Q: What chemical problem does this site on NrdR, an archaeal transcriptional repressor, pose for a binder?

A: It mixes hydrophobic helix surfaces with charged side chains and polar loops, so a binder has to cover nonpolar patches without stranding charges. All structures and binding outcomes here are predictions from modeled interfaces, not measurements.

Q: The target is MRCPYCNSEESKTLETRDSPENTTRRRKECIKCSKRYTTYEYLETIELMVRKKDGQLQRFDVNKIIRGLQKACEKRPVTMNQINELAEQVRQDLVLKGTQEVLSRDIGDSIMAHLKKVDRVAYIRFASVYKQFAEPEDFRRLLSEVKKQ

The starting 74-residue minibinder is DPPEDFYDRFFGNEVATLMMEVVSVMLERMEENPGEDFVERLIELVARNYRAVYKSDDPEERLRALIEEVKRMQ

In silico complex, binder last:
Amino acid sequence: MRCPYCNSEESKTLETRDSPENTTRRRKECIKCSKRYTTYEYLETIELMVRKKDGQLQRFDVNKIIRGLQKACEKRPVTMNQINELAEQVRQDLVLKGTQEVLSRDIGDSIMAHLKKVDRVAYIRFASVYKQFAEPEDFRRLLSEVKKQ
Amino acid sequence: DPPEDFYDRFFGNEVATLMMEVVSVMLERMEENPGEDFVERLIELVARNYRAVYKSDDPEERLRALIEEVKRMQ
Repeated sequence: MRCPYCNSEESKTLETRDSPENTTRRRKECIKCSKRYTTYEYLETIELMVRKKDGQLQRFDVNKIIRGLQKACEKRPVTMNQINELAEQVRQDLVLKGTQEVLSRDIGDSIMAHLKKVDRVAYIRFASVYKQFAEPEDFRRLLSEVKKQ
Repeated sequence: DPPEDFYDRFFGNEVATLMMEVVSVMLERMEENPGEDFVERLIELVARNYRAVYKSDDPEERLRALIEEVKRMQ
């Protein structure tokens, strides 16, 4: 890390503080010019890719998940904070699979698992589209499954 | 088995929004009229129309009509 004022590589660390966002903040003083500056240390961003049926890859977009959850939770007693938390849980599930490439099914299954715990109606709404319901038994099975909770 | 391209279809598709609205109205009607015969007729109606949506040239119009039919079903 070079001093932003004189480009010297020599500095001393005056203070180190951890952030709740897994960020390390360091206050530094340049040995050459004595000016002080702050640096932040972040974890490298994990880039997730979504593989479509035709073999093409699309970048995973957590905001797209959030928008879809807003639709599934429309008029439901589900807060925006709950939706944001749910979308982050989905992203974490995908990251934990240990690959940088995921299937659309992985995303849908993760949403199903978390949404079921948040709102029964939103879960049924989402499932009917995601599972491509087409038979009366599809609806009966899901409705029965939810009632047993 | 979920459809392969649900990610694009669900999150950018008005059809998906209308299908979810059908479910919302269906559930409201089931709470109002919990009788087994009514519930079964309602499920049959919705499932038949969901099946038709996948083959329809105008799925949005079909779904809007279904929403109104579910609201009025006796």

The first candidate changes the binder's Asp5 to Trp and Ala16 to Trp. What do the original residues touch?

A: Asp5 only grazes the target's Lys52, and Ala16 its Val129. The candidate scores below the start. Trp16 packs against Phe126 and Val129, but the binder's Phe6 and Phe10 lose contacts, so the added bulk may unsettle existing packing.

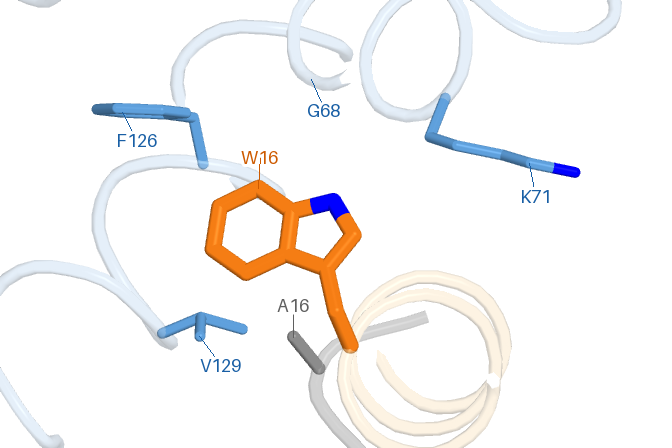
Ala16 to Trp near Phe126 and Val129, with the old side chain gray, the new one orange and target residues blue. Throughout, dashed lines are the polar contacts of just the one model drawn; the text counts only contacts that most of the models share.

Q: What about Phe6 to Tyr with Arg9 to Lys?

A: Phe6, in the first helix, nestles among the target's Ser104, Ile107, Gly108, Phe126 and Tyr130; Arg9 hydrogen-bonds to Val129's backbone and touches Gln132. The pair is predicted to be tolerated. Tyr6 touches only Gln132 and Lys9 has no steady partner, losses that make the level result hard to explain.

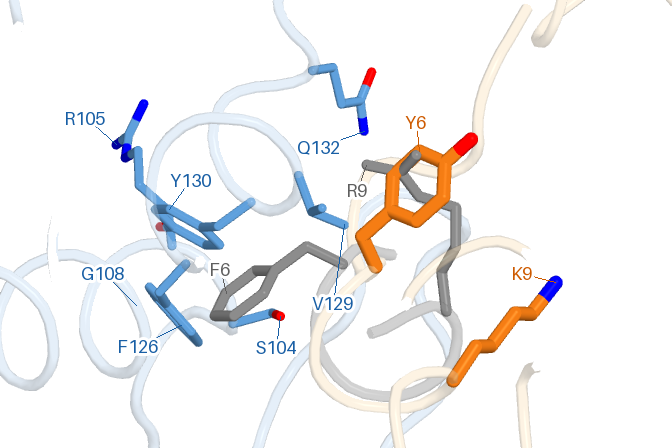
Phe6 to Tyr and Arg9 to Lys, with Phe126, Val129, Tyr130 and Gln132.

Q: And Pro3 to Phe with Met26 to Arg?

A: Pro3, in the opening loop, rests on the target's Gln132, and Met26, in the second helix, on Phe139. This is predicted to be severely damaging. No reliable bound arrangement emerges; a charge against a hydrophobic patch is one possible cause.

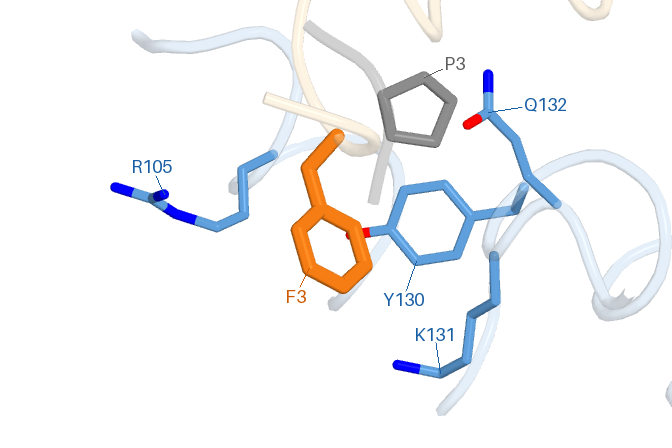
Pro3 to Phe near Tyr130 and Gln132.

Q: How do Ala47 to Phe and Tyr50 to Arg fare?

A: In the third helix, Ala47 meets the target's Glu135, Pro136 and Phe139, and Tyr50 its Ser128, Phe133 and Phe139. The candidate scores level with the start. Phe47 adds Phe133, while Arg50 touches Gln132 and hydrogen-bonds to Phe133's backbone, suggesting room for different chemistries here.

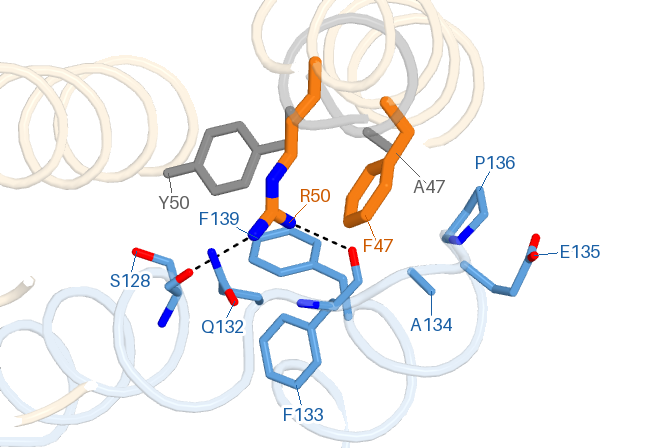
Ala47 to Phe and Tyr50 to Arg beside Phe133, Pro136 and Phe139.

Q: Suppose Asp8 goes to Arg and Val23 to Glu?

A: Asp8 forms salt bridges with the target's Lys52 and Lys64; Val23 packs against Ile124 and Arg125. A much weaker binder is expected. Arg8 finds no partner, and Glu23 trades its packing for a hydrogen bond to Ser128. Charge repulsion and lost hydrophobic contact could both contribute.

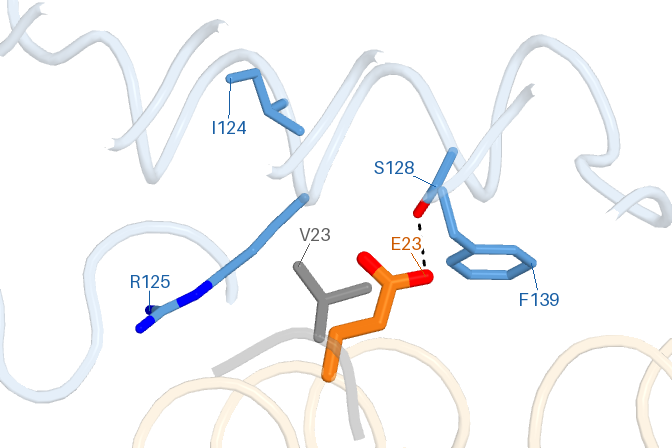
Val23 to Glu near Ile124, Arg125 and Ser128.

Q: What of Phe6 to Gln with Arg51 to Trp?

A: Phe6 occupies the pocket by the target's Phe126, while Arg51 bonds to Ala134's backbone and pairs with Glu135. The result scores below the start. Gln6 holds only Tyr130, and Trp51 merely leans on Ala134. Since Tyr6 also leaves the pocket without penalty, Arg51's lost polar links may matter.

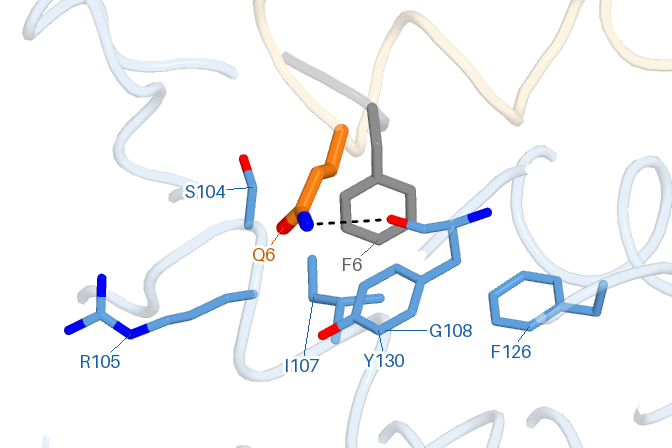
Phe6 to Gln among Ile107, Phe126 and Tyr130.

Q: And Tyr7 to Gln with Met20 to Trp?

A: Tyr7 touches the target's Val50, Gln58, Lys64, Ile65 and Ile107 and bonds to Asp61's backbone. Met20 lies across Lys71, Ala72 and Arg125. The mutations are predicted to be damaging. Trp20 keeps those partners and adds Val129, but Gln7 retains only Ile107, making the missing ring a likely cause.

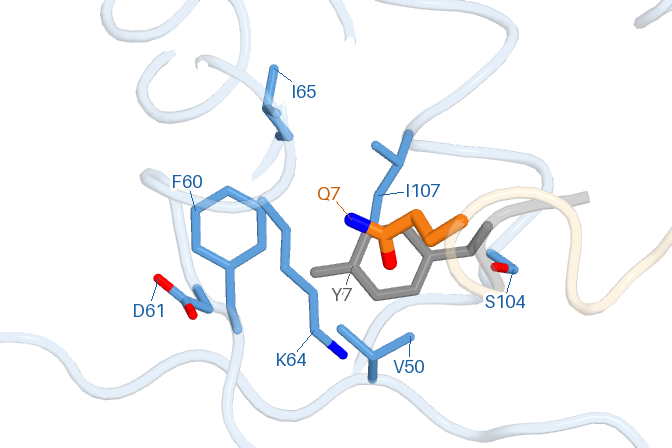
Tyr7 to Gln near Val50, Asp61, Ile65 and Ile107.

Q: What happens with Phe10 to Val and Met20 to Ser?

A: Phe10 covers the target's Gly68, Phe126 and Val129, and Met20 spans Lys71, Ala72 and Arg125. This candidate scores far below the start. Val10 reaches only Phe126 and Ser20 only Arg125, probably leaving nonpolar surface uncovered.

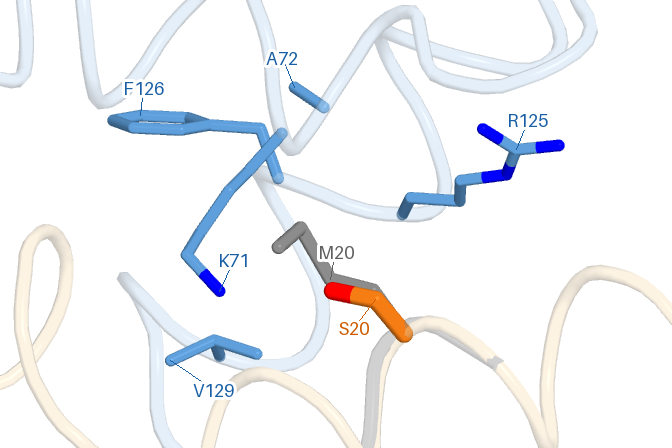
Met20 to Ser beside Lys71, Ala72 and Arg125.

Q: How about Pro2 to Asn with Val23 to Thr?

A: Pro2 leans on the target's Arg105, and Val23 on Ile124 and Arg125. The prediction is a weaker binder. Asn2 leaves Arg105; Thr23 keeps its packing and hydrogen-bonds to Ser128. As with Glu23, that bond may not repay placing a polar group here.

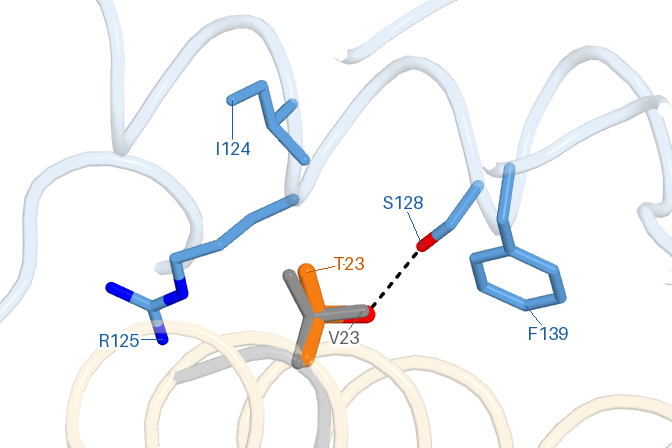
Val23 to Thr with Ile124, Arg125 and Ser128.

Q: And Glu44 to Asp with Tyr54 to Lys?

A: Glu44 touches the target's Pro136 and pairs with Arg140. Tyr54 lies along Gln132, Phe133 and Ala134, making backbone hydrogen bonds. The changes are predicted to be tolerated. Both replacements barely reach the target, so these contacts appear dispensable.

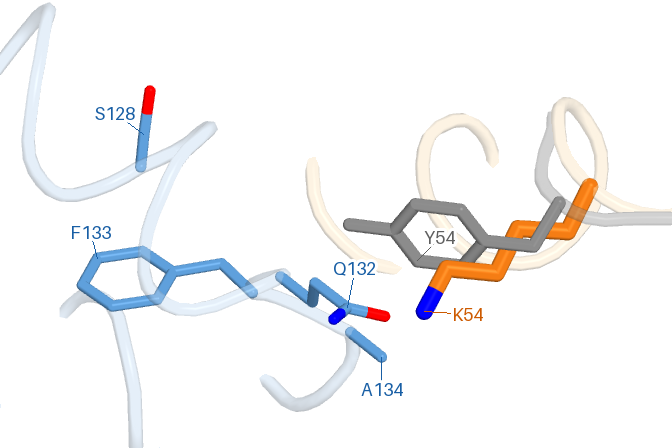
Tyr54 to Lys near Gln132, Phe133 and Ala134.

Q: What do Glu40 to Trp and Tyr50 to Leu do?

A: Glu40 has a salt bridge to the target's Arg140, and Tyr50 contacts Ser128, Phe133 and Phe139. The candidate scores about the same as the start. Trp40 lies against Arg140 and Leu50 against Phe139; nonpolar packing may offset what is lost.

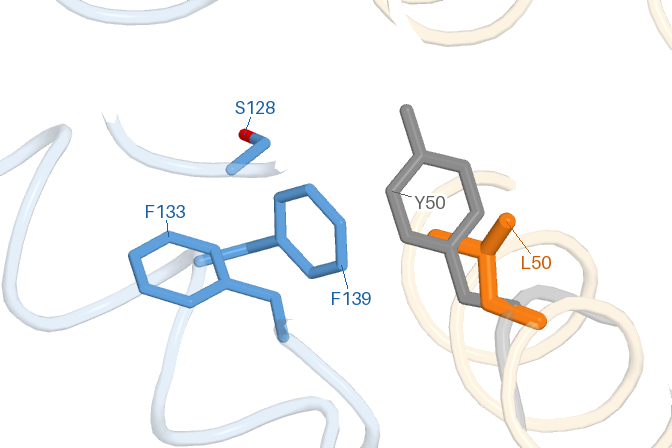
Tyr50 to Leu beside Ser128, Phe133 and Phe139.

Q: What about Asp8 to Glu with Met20 to Leu?

A: Asp8 bridges the target's Lys52 and Lys64, while Met20 rests on Lys71, Ala72 and Arg125 and makes a backbone hydrogen bond with Arg125. The pair is predicted to be highly damaging. Glu8 keeps only Lys52, and Leu20 packs but loses the hydrogen bond. Exact side-chain geometry may matter at either position.

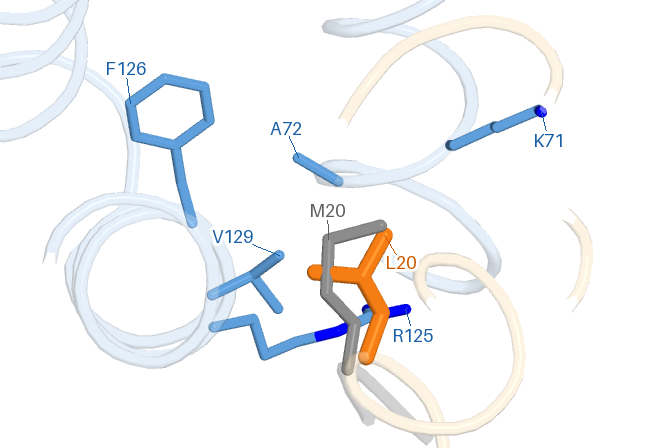
Leu in place of Met20, near Lys71, Ala72, Arg125 and Val129.

Q: And Pro3 to Asn with Phe11 to Ser?

A: Pro3 touches the target's Gln132; Phe11, just past the first helix, touches Lys64 and Gly68. This scores above the start and becomes the best design so far. Asn3 makes a backbone hydrogen bond with Lys53, and Ser11 keeps Lys64. The binder's Pro2 and Asp5 gain hydrogen bonds to Gln132 and Ser104, so the opening loop may settle better, though neither mutation can be credited alone.

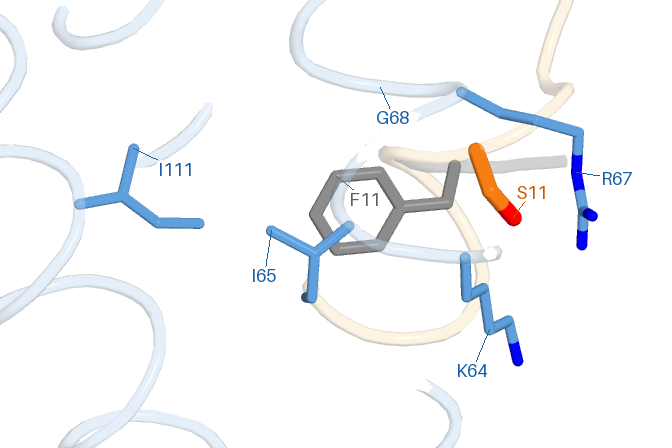
Phe11 to Ser near Lys64 and Gly68.

Q: With those carried forward, what about Ala16 to Asp and Tyr54 to Thr?

A: Ala16 now packs on the target's Val129, and Tyr54 still lines the loop from Gln132 to Ala134. The candidate scores level with the best design so far. Asp16 keeps Val129 and Thr54 loses steady contact, again suggesting that Tyr54 contributes little.

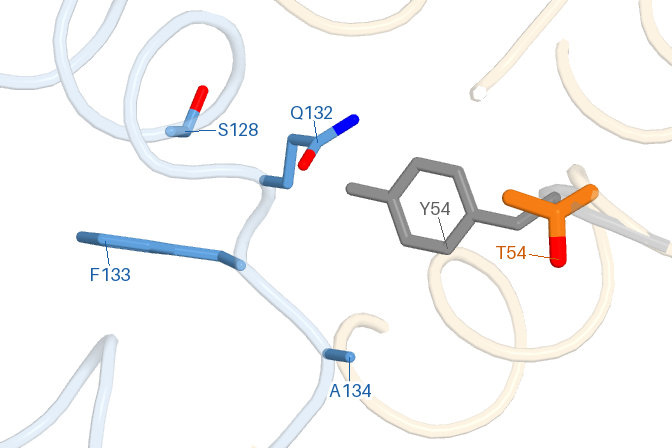
Tyr54 to Thr alongside Gln132, Phe133 and Ala134.

Q: How do Ser24 to Gly and Tyr50 to Phe compare?

A: Ser24 hydrogen-bonds to the target's Arg125, and Tyr50 packs against Phe133 and Phe139. The pair is predicted to be advantageous, giving a new best design so far. Gly24 scarcely meets Arg125 and Phe50 keeps only Phe139, so contacts do not explain the gain. Shedding hydroxyls might make burial cheaper.

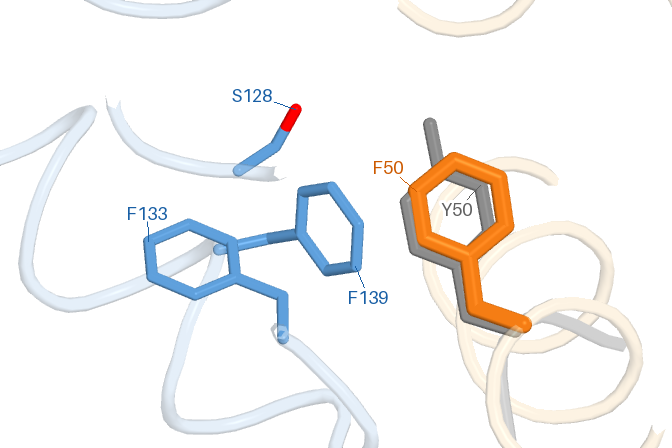
Tyr50 to Phe near Phe133 and Phe139.

Q: On that design, what about Phe10 to Lys with Glu40 to Leu?

A: Phe10 now sits among the target's Ile65, Gly68, Leu69, Ile111 and Phe126, and Glu40 pairs with Arg140. A weaker binder is expected. Lys10 has no steady contact, and Leu40 only brushes Arg140. Because losing that salt bridge is tolerated with Trp40, the vacated hydrophobic pocket is the likelier cause.

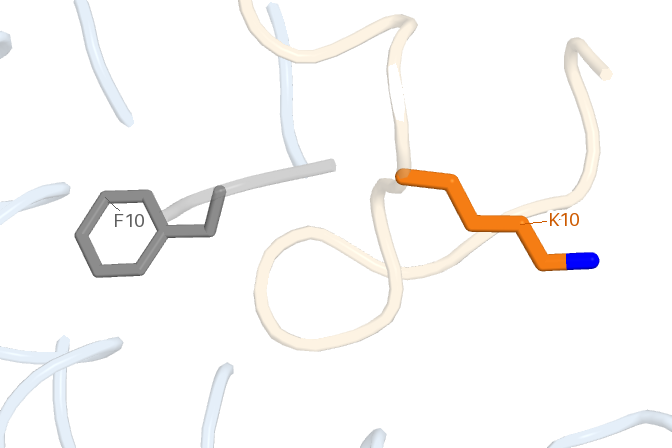
Phe10 to Lys, with the old binder laid onto the new pose and no target residue close enough to draw.

Q: And Glu36 to Pro with Asp57 to Ser?

A: Neither binder residue has a steady contact. The mutations are predicted to be tolerated, with no gain. The replacements also stay clear of the target, which probably explains it.

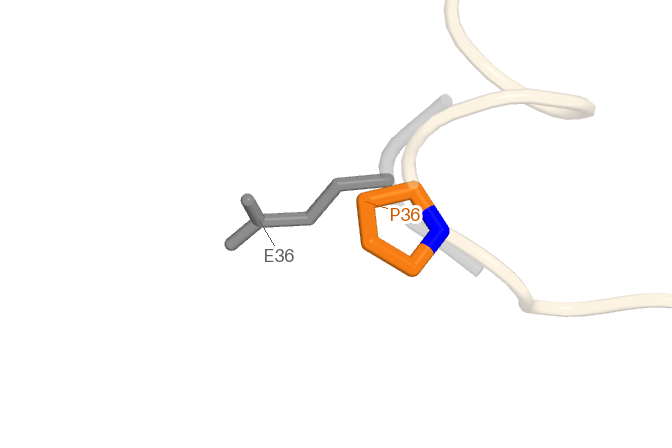
Glu36 to Pro, with no target residue within drawing range.

Q: Which design is best overall?

A: The one carrying Pro3 to Asn, Phe11 to Ser, Ser24 to Gly and Tyr50 to Phe. It scores far above the start, with a confidently predicted interface.

Its sequence is DPNEDFYDRFSGNEVATLMMEVVGVMLERMEENPGEDFVERLIELVARNFRAVYKSDDPEERLRALIEEVKRMQ

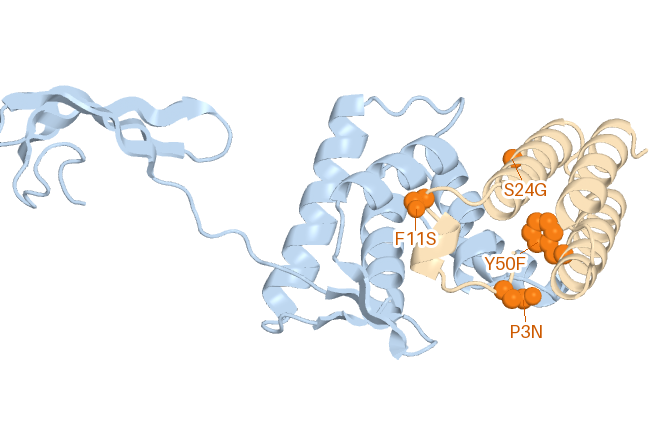
The final complex, target pale blue and binder pale orange, with side chains that differ from the start as orange spheres.

Q: What does this target want from a binder?

A: With paired mutations, each position's role is an inference. The predictions favor aromatic rings at binder positions 7 and 10, against the target's Val50, Ile107, Ile65 and Phe126, and Asp8 between Lys52 and Lys64. They favor Met20 across Lys71, Ala72 and Arg125, nonpolar Val23 on Ile124, and hydrophobic cover for Phe139 from Met26 and Phe50. Arg51 opposite Glu135 may help too. Asn3 with Ser11, and Gly24 with Phe50, are favored as pairs, while positions 44 and 54 look permissive.

The predictions argue against shrinking the rings at 7 and 10, putting polar groups at 23, adding bulk at 5 and 16 together, and assuming that similar side chains can stand in at 8 and 20.